Interviewer: The starting design is an 84-residue minibinder: SAMERLLAKLFLAVIRRLESNGLPLEFKLDLLIRVLKAAIDAMGGGVDHLEEFKEEVEEEAEEPDDGAMERLRERAEEIIEELE

Its target is a PE domain-containing protein from Streptosporangiaceae: MTQPSGGYYAALTGIRRRAQDFAEQRDYIEGERAALEQVFLQEGRPLGDDQYGAELERNLPTIKESILDAFTAYVDELESVRGRLAASADGYQAAEHAGTLPGV

Structure prediction before any mutation:
Amino acid sequence: MTQPSGGYYAALTGIRRRAQDFAEQRDYIEGERAALEQVFLQEGRPLGDDQYGAELERNLPTIKESILDAFTAYVDELESVRGRLAASADGYQAAEHAGTLPGV
Amino acid sequence: SAMERLLAKLFLAVIRRLESNGLPLEFKLDLLIRVLKAAIDAMGGGVDHLEEFKEEVEEEAEEPDDGAMERLRERAEEIIEELE
Repeated sequence: MTQPSGGYYAALTGIRRRAQDFAEQRDYIEGERAALEQVFLQEGRPLGDDQYGAELERNLPTIKESILDAFTAYVDELESVRGRLAASADGYQAAEHAGTLPGV
Repeated sequence: SAMERLLAKLFLAVIRRLESNGLPLEFKLDLLIRVLKAAIDAMGGGVDHLEEFKEEVEEEAEEPDDGAMERLRERAEEIIEELE
């Protein structure tokens, strides 16, 4: 029986490294979301009272929410990719350990 | 407007934080584009400087290099000055 080439091991390692990279980027982006949320909560810069108040009442809450939602959506996308990569690596390794690899 | 200047200041803060973290450059630029789009869409108009800034981030993302974040930080600072 011919053993799998070194390409199998390199491919598996590469998939797992990519999954780890996505997990790290996910955590970094969630950290930036949390930091920005704190900036939004702690914003105390004085602006002209009439203009600042009027714009804030109409637009700022919606804009802040949209910005934070974009971070959350990106975090979710990165976690989804991480999860699929991890599952693919686990499935590939499990199939190899059982001696049954699909004809790919 | 005062709102566009406020948003520019918030994006400058985000850029400064991104300059110091270990997120790969391509992800930093992608994040900036996504967040700028969300802010521009929510404003519904009156954010021409942010629209231009988003285009500049998109240009950096086409051929990223080590100087991209510094150039974008400096550009955000210029926009804030223009809006004063």

How does the binder sit?

Designer: Its first two helices lie against the target's helices. Binder Leu10, Val14, Leu31 and Val35 cover a hydrophobic surface including target Leu36, Phe40, Ile67 and Phe71. Binder Arg17 and Arg34 form salt bridges with target Glu32 and Glu77. All structures and outcomes here are computed predictions, and real binding may differ.

Interviewer: Binder Gly22, in the loop between those helices, grazes target Tyr28. Does G22D improve, impair or maintain binding?

Designer: It likely impairs predicted binding. The variant cannot be placed reliably on the target, so no contacts explain why.

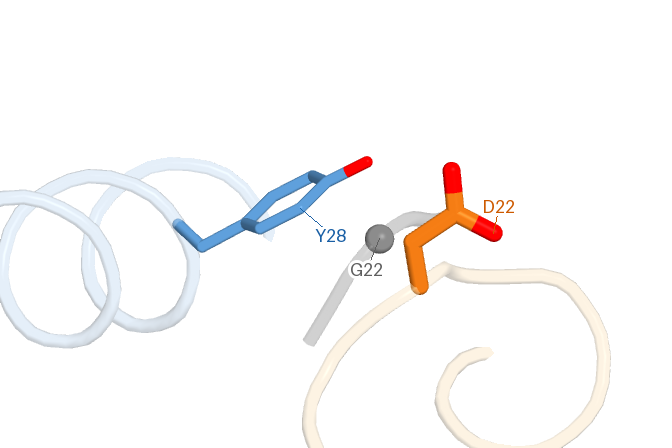
G22D beside target Tyr28, with old side chains in gray, new ones in orange and target residues in blue. These views use one predicted model apiece and draw its polar contacts as dashes; the description keeps to bonds found in a majority of the models.

Interviewer: Binder Leu23 touches target Gln25, Tyr28 and Ile29, while binder Phe27 meets target Phe22, Gln25 and Leu78. L23V+F27W: gain, loss or wash?

Designer: A predicted loss, with no dependable placement. Shortening one side chain while enlarging its neighbor may spoil the fit, but neither swap is isolated.

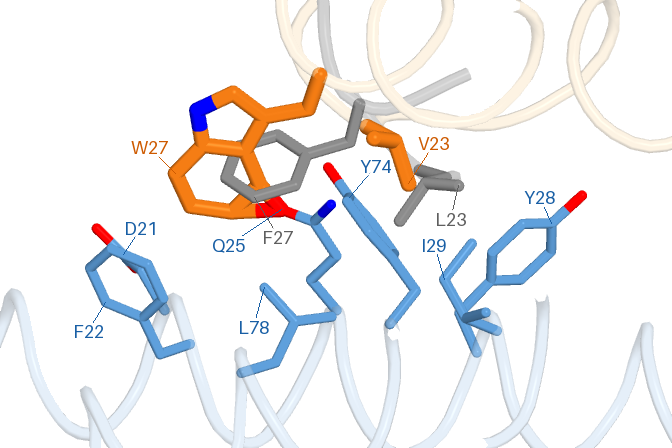
L23V+F27W near target Phe22, Gln25, Tyr28, Ile29 and Leu78.

Interviewer: Binder Ser1 has no stable contact, and binder Arg5 brushes target Leu47. Is S1V+R5E likely to strengthen binding?

Designer: No, it is expected to weaken it. The modelled arrangement is too uncertain to supply a reason.

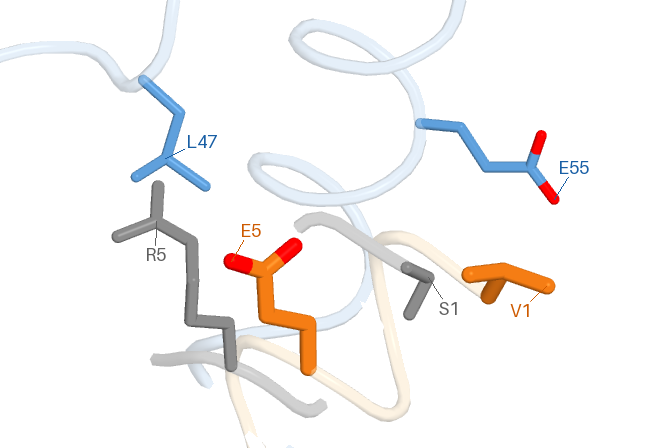
S1V+R5E with target Leu47 and Glu55.

Interviewer: Binder Ala2 makes no lasting contact, while binder Asp30 hydrogen-bonds to target Tyr74. Would A2Y+D30T raise or lower predicted binding?

Designer: Lower it, most likely. Disturbing that hydrogen bond could contribute, but there is no trustworthy structure to confirm it.

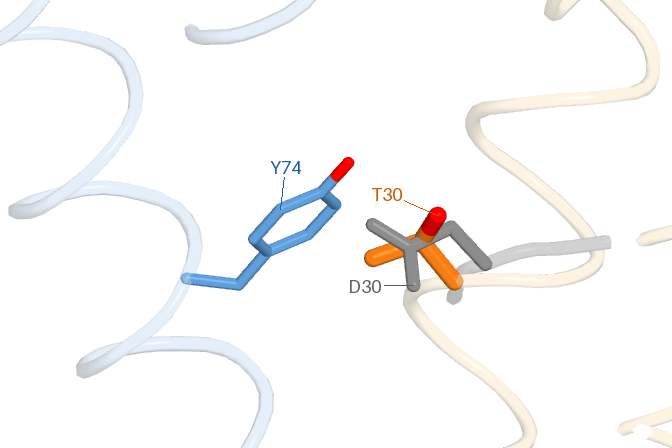
D30T beside target Tyr74.

Interviewer: Binder Leu6, in helix 1, rests against target Glu43 and Leu60. Binder Phe27, in helix 2, still meets target Phe22, Gln25 and Leu78. What is your estimate for L6E+F27T?

Designer: A large predicted improvement, making this the best design so far. Binder Glu6 touches target Leu56, and binder Thr27 hydrogen-bonds to target Gln25 while touching Tyr74. Binder Leu10 gains target Leu60, Lys64 and Ile67, though some contacts elsewhere disappear. A small polar side chain may suit target Gln25 and let the helices settle differently, but the credit belongs to the pair.

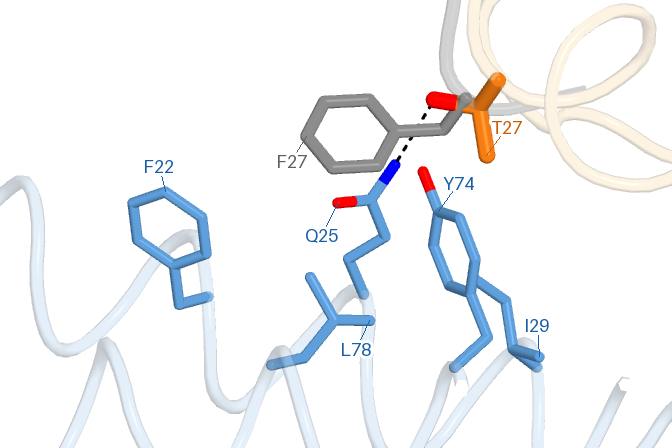
F27T among target Phe22, Gln25, Tyr74 and Leu78.

Interviewer: Binder Leu10 now sits among target Phe40, Leu60, Lys64 and Ile67, and binder Asn21 meets target Tyr28 and Glu32. L10Y+N21K: gain, loss or wash?

Designer: A large predicted loss. Binder Tyr10 loses target Ile67, and binder Lys21 loses target Glu32 despite their opposite charges. Tyrosine may be too bulky and polar for leucine's place, though either swap could be responsible.

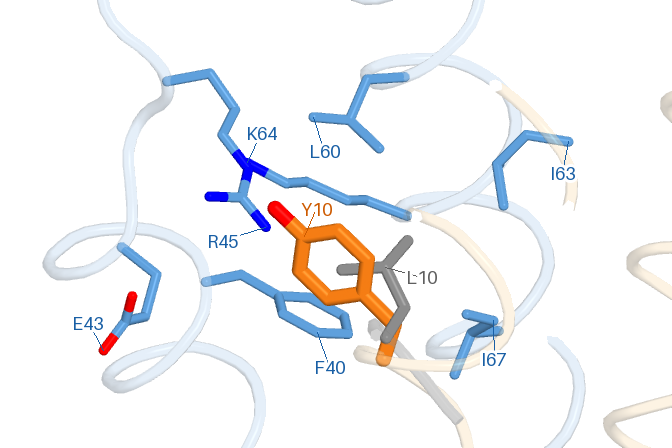
L10Y among target Phe40, Leu60, Lys64 and Ile67.

Interviewer: Binder Ala2 skims target Tyr52 and Leu56, and binder Ala38 touches target Ser66. Is A2K+A38R likely to strengthen binding?

Designer: No, it is predicted to be neutral and is not kept. Binder Arg38 extends to target Asp69 and Ala70, while binder Lys2 only grazes target Tyr52. The added contact may merely offset the cost of restraining a flexible arginine.

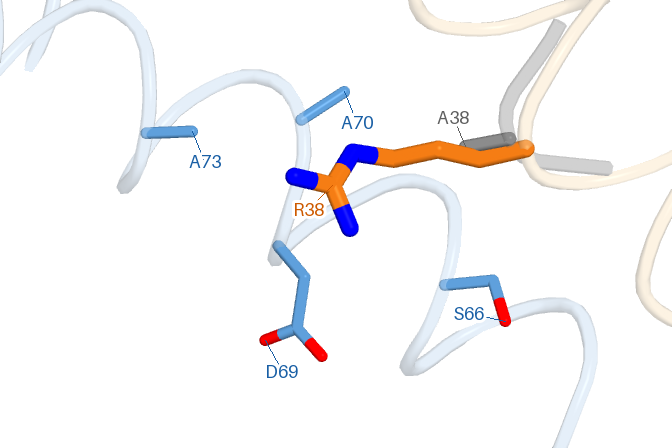
A38R near target Ser66, Asp69 and Ala70.

Interviewer: Beside the lightly engaged Ala2, binder Met3 lies against target Glu55, Leu56 and Asn59. Would A2P+M3E raise or lower expected binding?

Designer: Lower it sharply. Binder Pro2 has no stable contact, and binder Glu3 loses target Asn59 while sitting near target Glu55. Repulsion between the glutamates, together with reduced packing, is a plausible cause.

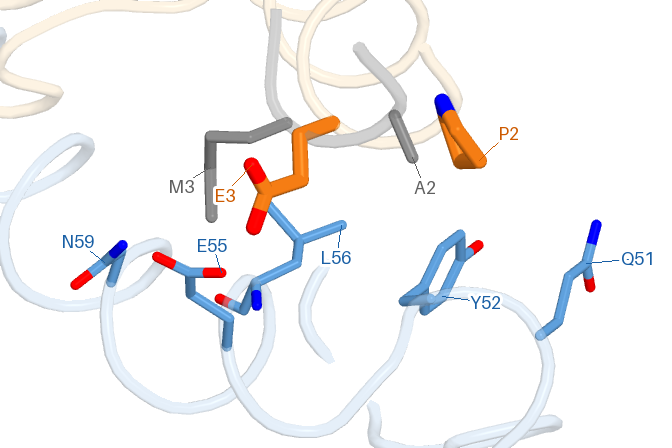
A2P+M3E near target Tyr52, Glu55, Leu56 and Asn59.

Interviewer: M3V+N21Y replaces that methionine and the binder asparagine touching target Tyr28 and Glu32. Does it improve, impair or maintain binding?

Designer: It greatly impairs predicted binding. Binder Val3 only brushes target Glu55, binder Tyr21 holds no steady contact, and hydrogen bonds to target Gln25 and Tyr28 vanish. Valine may lack the reach, and tyrosine may unsettle the loop.

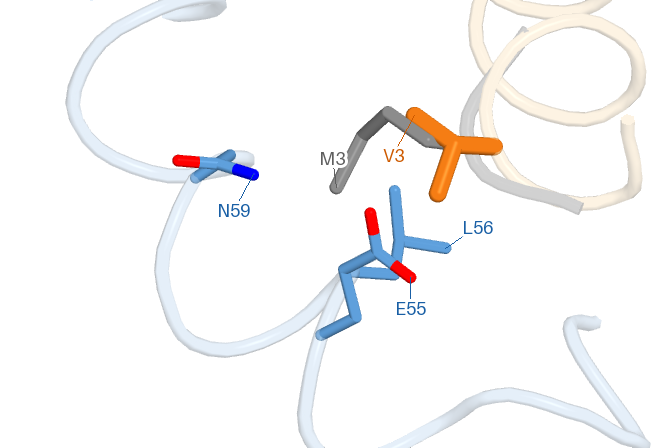
M3V near target Glu55, Leu56 and Asn59.

Interviewer: A2K alone replaces the binder alanine skimming target Tyr52 and Leu56. Gain, loss or wash?

Designer: A predicted wash, so alanine stays. The lysine leans on target Tyr52, a contact perhaps too peripheral to matter.

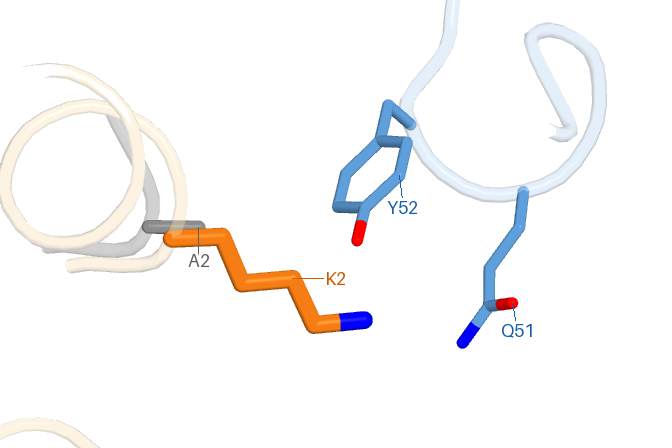
A2K beside target Gln51 and Tyr52.

Interviewer: Binder Met3 still meets target Glu55, Leu56 and Asn59, while binder Glu51, in helix 3, has no regular target partner. Is M3E+E51R likely to strengthen binding?

Designer: No, it is expected to weaken it greatly. Binder Glu3 retains only target Leu56, binder Arg51 stays unengaged, and binder Leu10 loses target Leu60. That suggests position 3 is responsible, without isolating it.

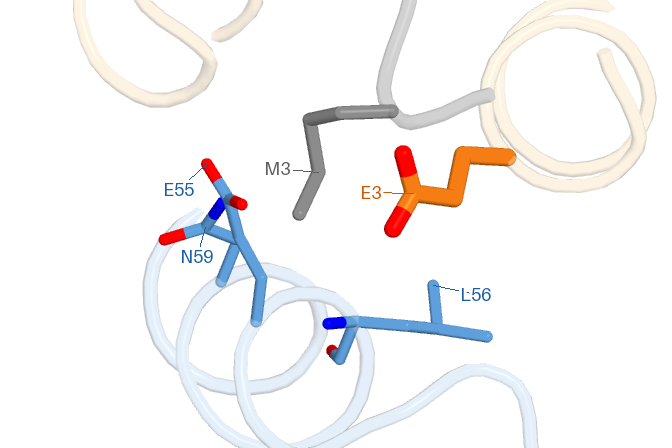
M3E near target Glu55, Leu56 and Asn59.

Interviewer: Binder Leu7 presses on target Ile63, and binder Gly22 has a backbone hydrogen bond to target Tyr28. Would L7A+G22D raise or lower predicted binding?

Designer: Raise it, most likely, and this becomes the best design so far. Binder Ala7 hardly reaches target Ile63, which binder Met3 now touches, and binder Asp22 keeps the backbone bond. Trimming the leucine may make room for the methionine. G22D alone fares worse in the starting design, so either its partner or the changed background appears to matter.

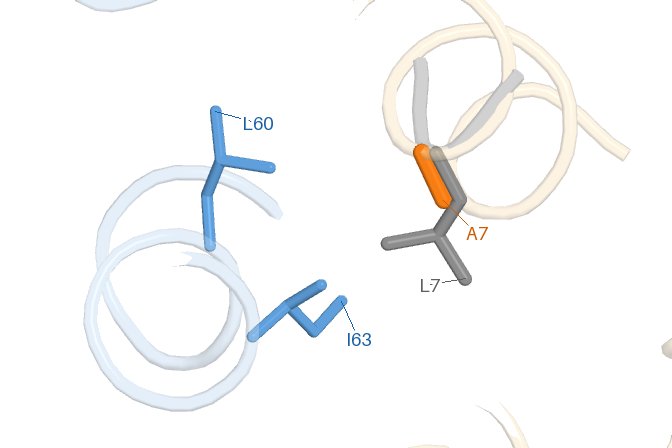
L7A beside target Leu60 and Ile63.

Interviewer: Binder Ala2 now rests on target Tyr52, and binder Met3 spans target Glu55, Leu56, Asn59 and Ile63. What is your estimate for A2P+M3E here?

Designer: It likely maintains predicted binding and is not kept. Binder Pro2 grazes target Leu56. Binder Glu3 is again near target Glu55, but touches target Leu56 and Ile63 and hydrogen-bonds to Asn59. Those contacts may offset the repulsion, which would explain why the same swaps are so costly in the earlier background.

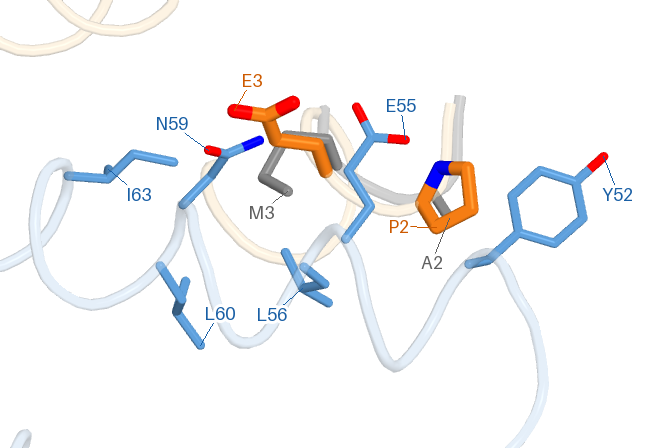
A2P+M3E near target Glu55, Leu56, Asn59 and Ile63.

Interviewer: M3Y puts a ring in place of that same methionine. Gain, loss or wash?

Designer: A wash in the predictions, so methionine stays. Binder Tyr3 keeps target Leu56, Asn59 and Ile63, suggesting that reaching this patch matters more than the exact side chain.

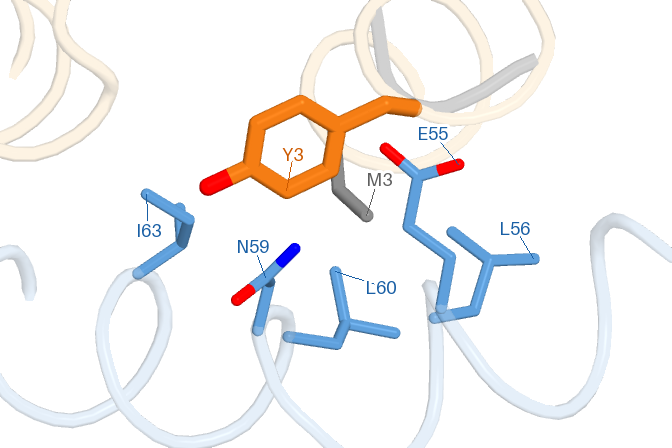
M3Y near target Leu56, Asn59 and Ile63.

Interviewer: Binder Asn21 touches target Tyr28 and Glu32, while binder Asp30 now just brushes target Tyr74. Is N21D+D30N likely to strengthen binding?

Designer: No, it is predicted to weaken it. Binder Asp21 keeps its neighbors but brings a negative charge close to target Glu32, probably an unfavorable pairing. Binder Asn30 has no lasting contact, which may also contribute.

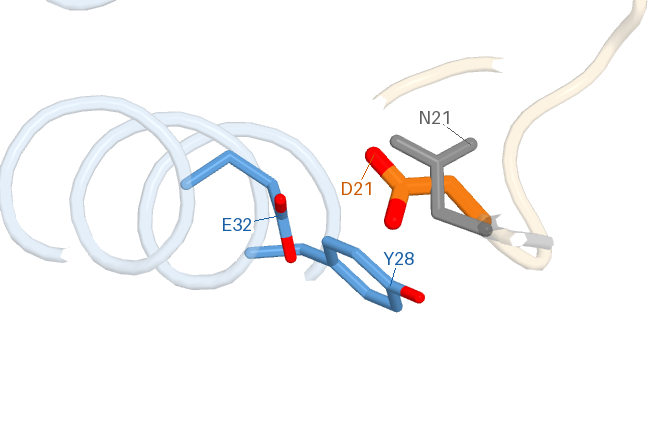
N21D beside target Tyr28 and Glu32.

Interviewer: Binder Phe11, in helix 1, lies against target Ile67. Would F11I raise or lower expected binding?

Designer: Raise it, most likely, giving a new best design so far. Binder Ile11 only grazes target Ile67, but binder Ala39 gains that residue, and binder Leu10 and Ala42 gain target Ile63. Removing the ring probably lets both helices fit more closely against these isoleucines.

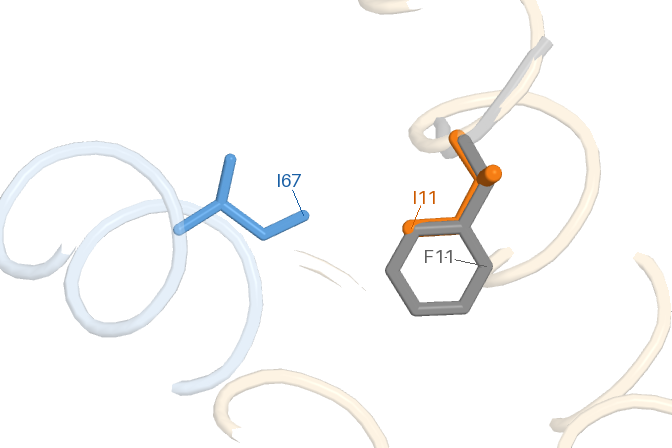
F11I beside target Ile67.

Interviewer: Binder Val14 meets target Leu36 and Phe71, and binder Ala42 meets target Ile63. Does V14Y+A42T improve, impair or maintain binding?

Designer: It severely impairs predicted binding. Binder Tyr14 keeps the same partners, and binder Thr42 adds target Thr62 and a hydrogen bond to Ser66. However, binder Leu10 loses target Ile63, and binder Asp30 loses target Tyr74. Extra bulk may disturb the fit, though the contacts do not clearly explain so large a drop.

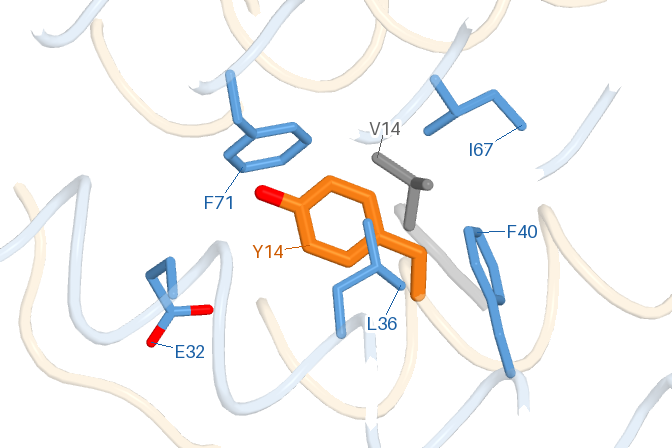
V14Y among target Leu36, Phe40, Ile67 and Phe71.

Interviewer: Which design is best overall?

Designer: The one carrying L6E+L7A+F11I+G22D+F27T. Its interface is confidently modelled, and it is predicted to bind far better than the start: SAMEREAAKLILAVIRRLESNDLPLETKLDLLIRVLKAAIDAMGGGVDHLEEFKEEVEEEAEEPDDGAMERLRERAEEIIEELE

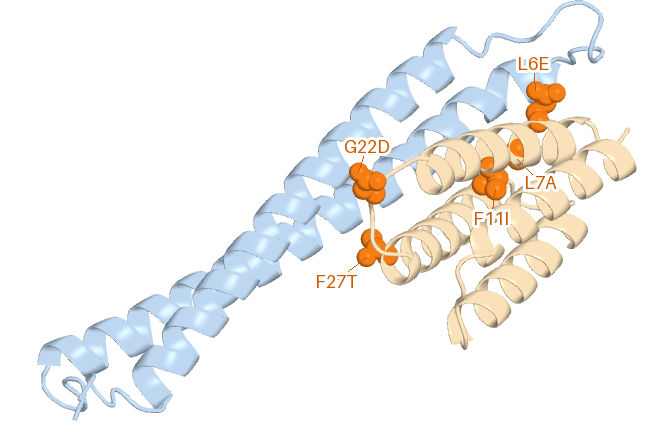
The final complex, with the target pale blue, the binder pale orange and side chains that differ from the start as orange spheres.

Interviewer: What does this target want from a binder?

Designer: The predictions favor medium-sized aliphatic side chains at binder positions 10, 14, 31 and 35, covering the target's hydrophobic face around Leu36, Phe40, Ile67 and Phe71. Binder position 3 does best with enough reach for target Leu56, Asn59 and Ile63. Nearby, smaller residues are favored: binder Ile11 on its own evidence, and Ala7 and Thr27 alongside Asp22 and Glu6, respectively.

At the polar rim, the favored design keeps binder Arg17 and Arg34 paired with target Glu32 and Glu77, plus hydrogen bonds to target Gln25 and Tyr28. On the evidence of paired swaps, the predictions discourage tyrosine at binder positions 10 and 14, replacing binder Asn21 with a charged or bulky residue, and placing an acid near target Glu55 without compensating contacts.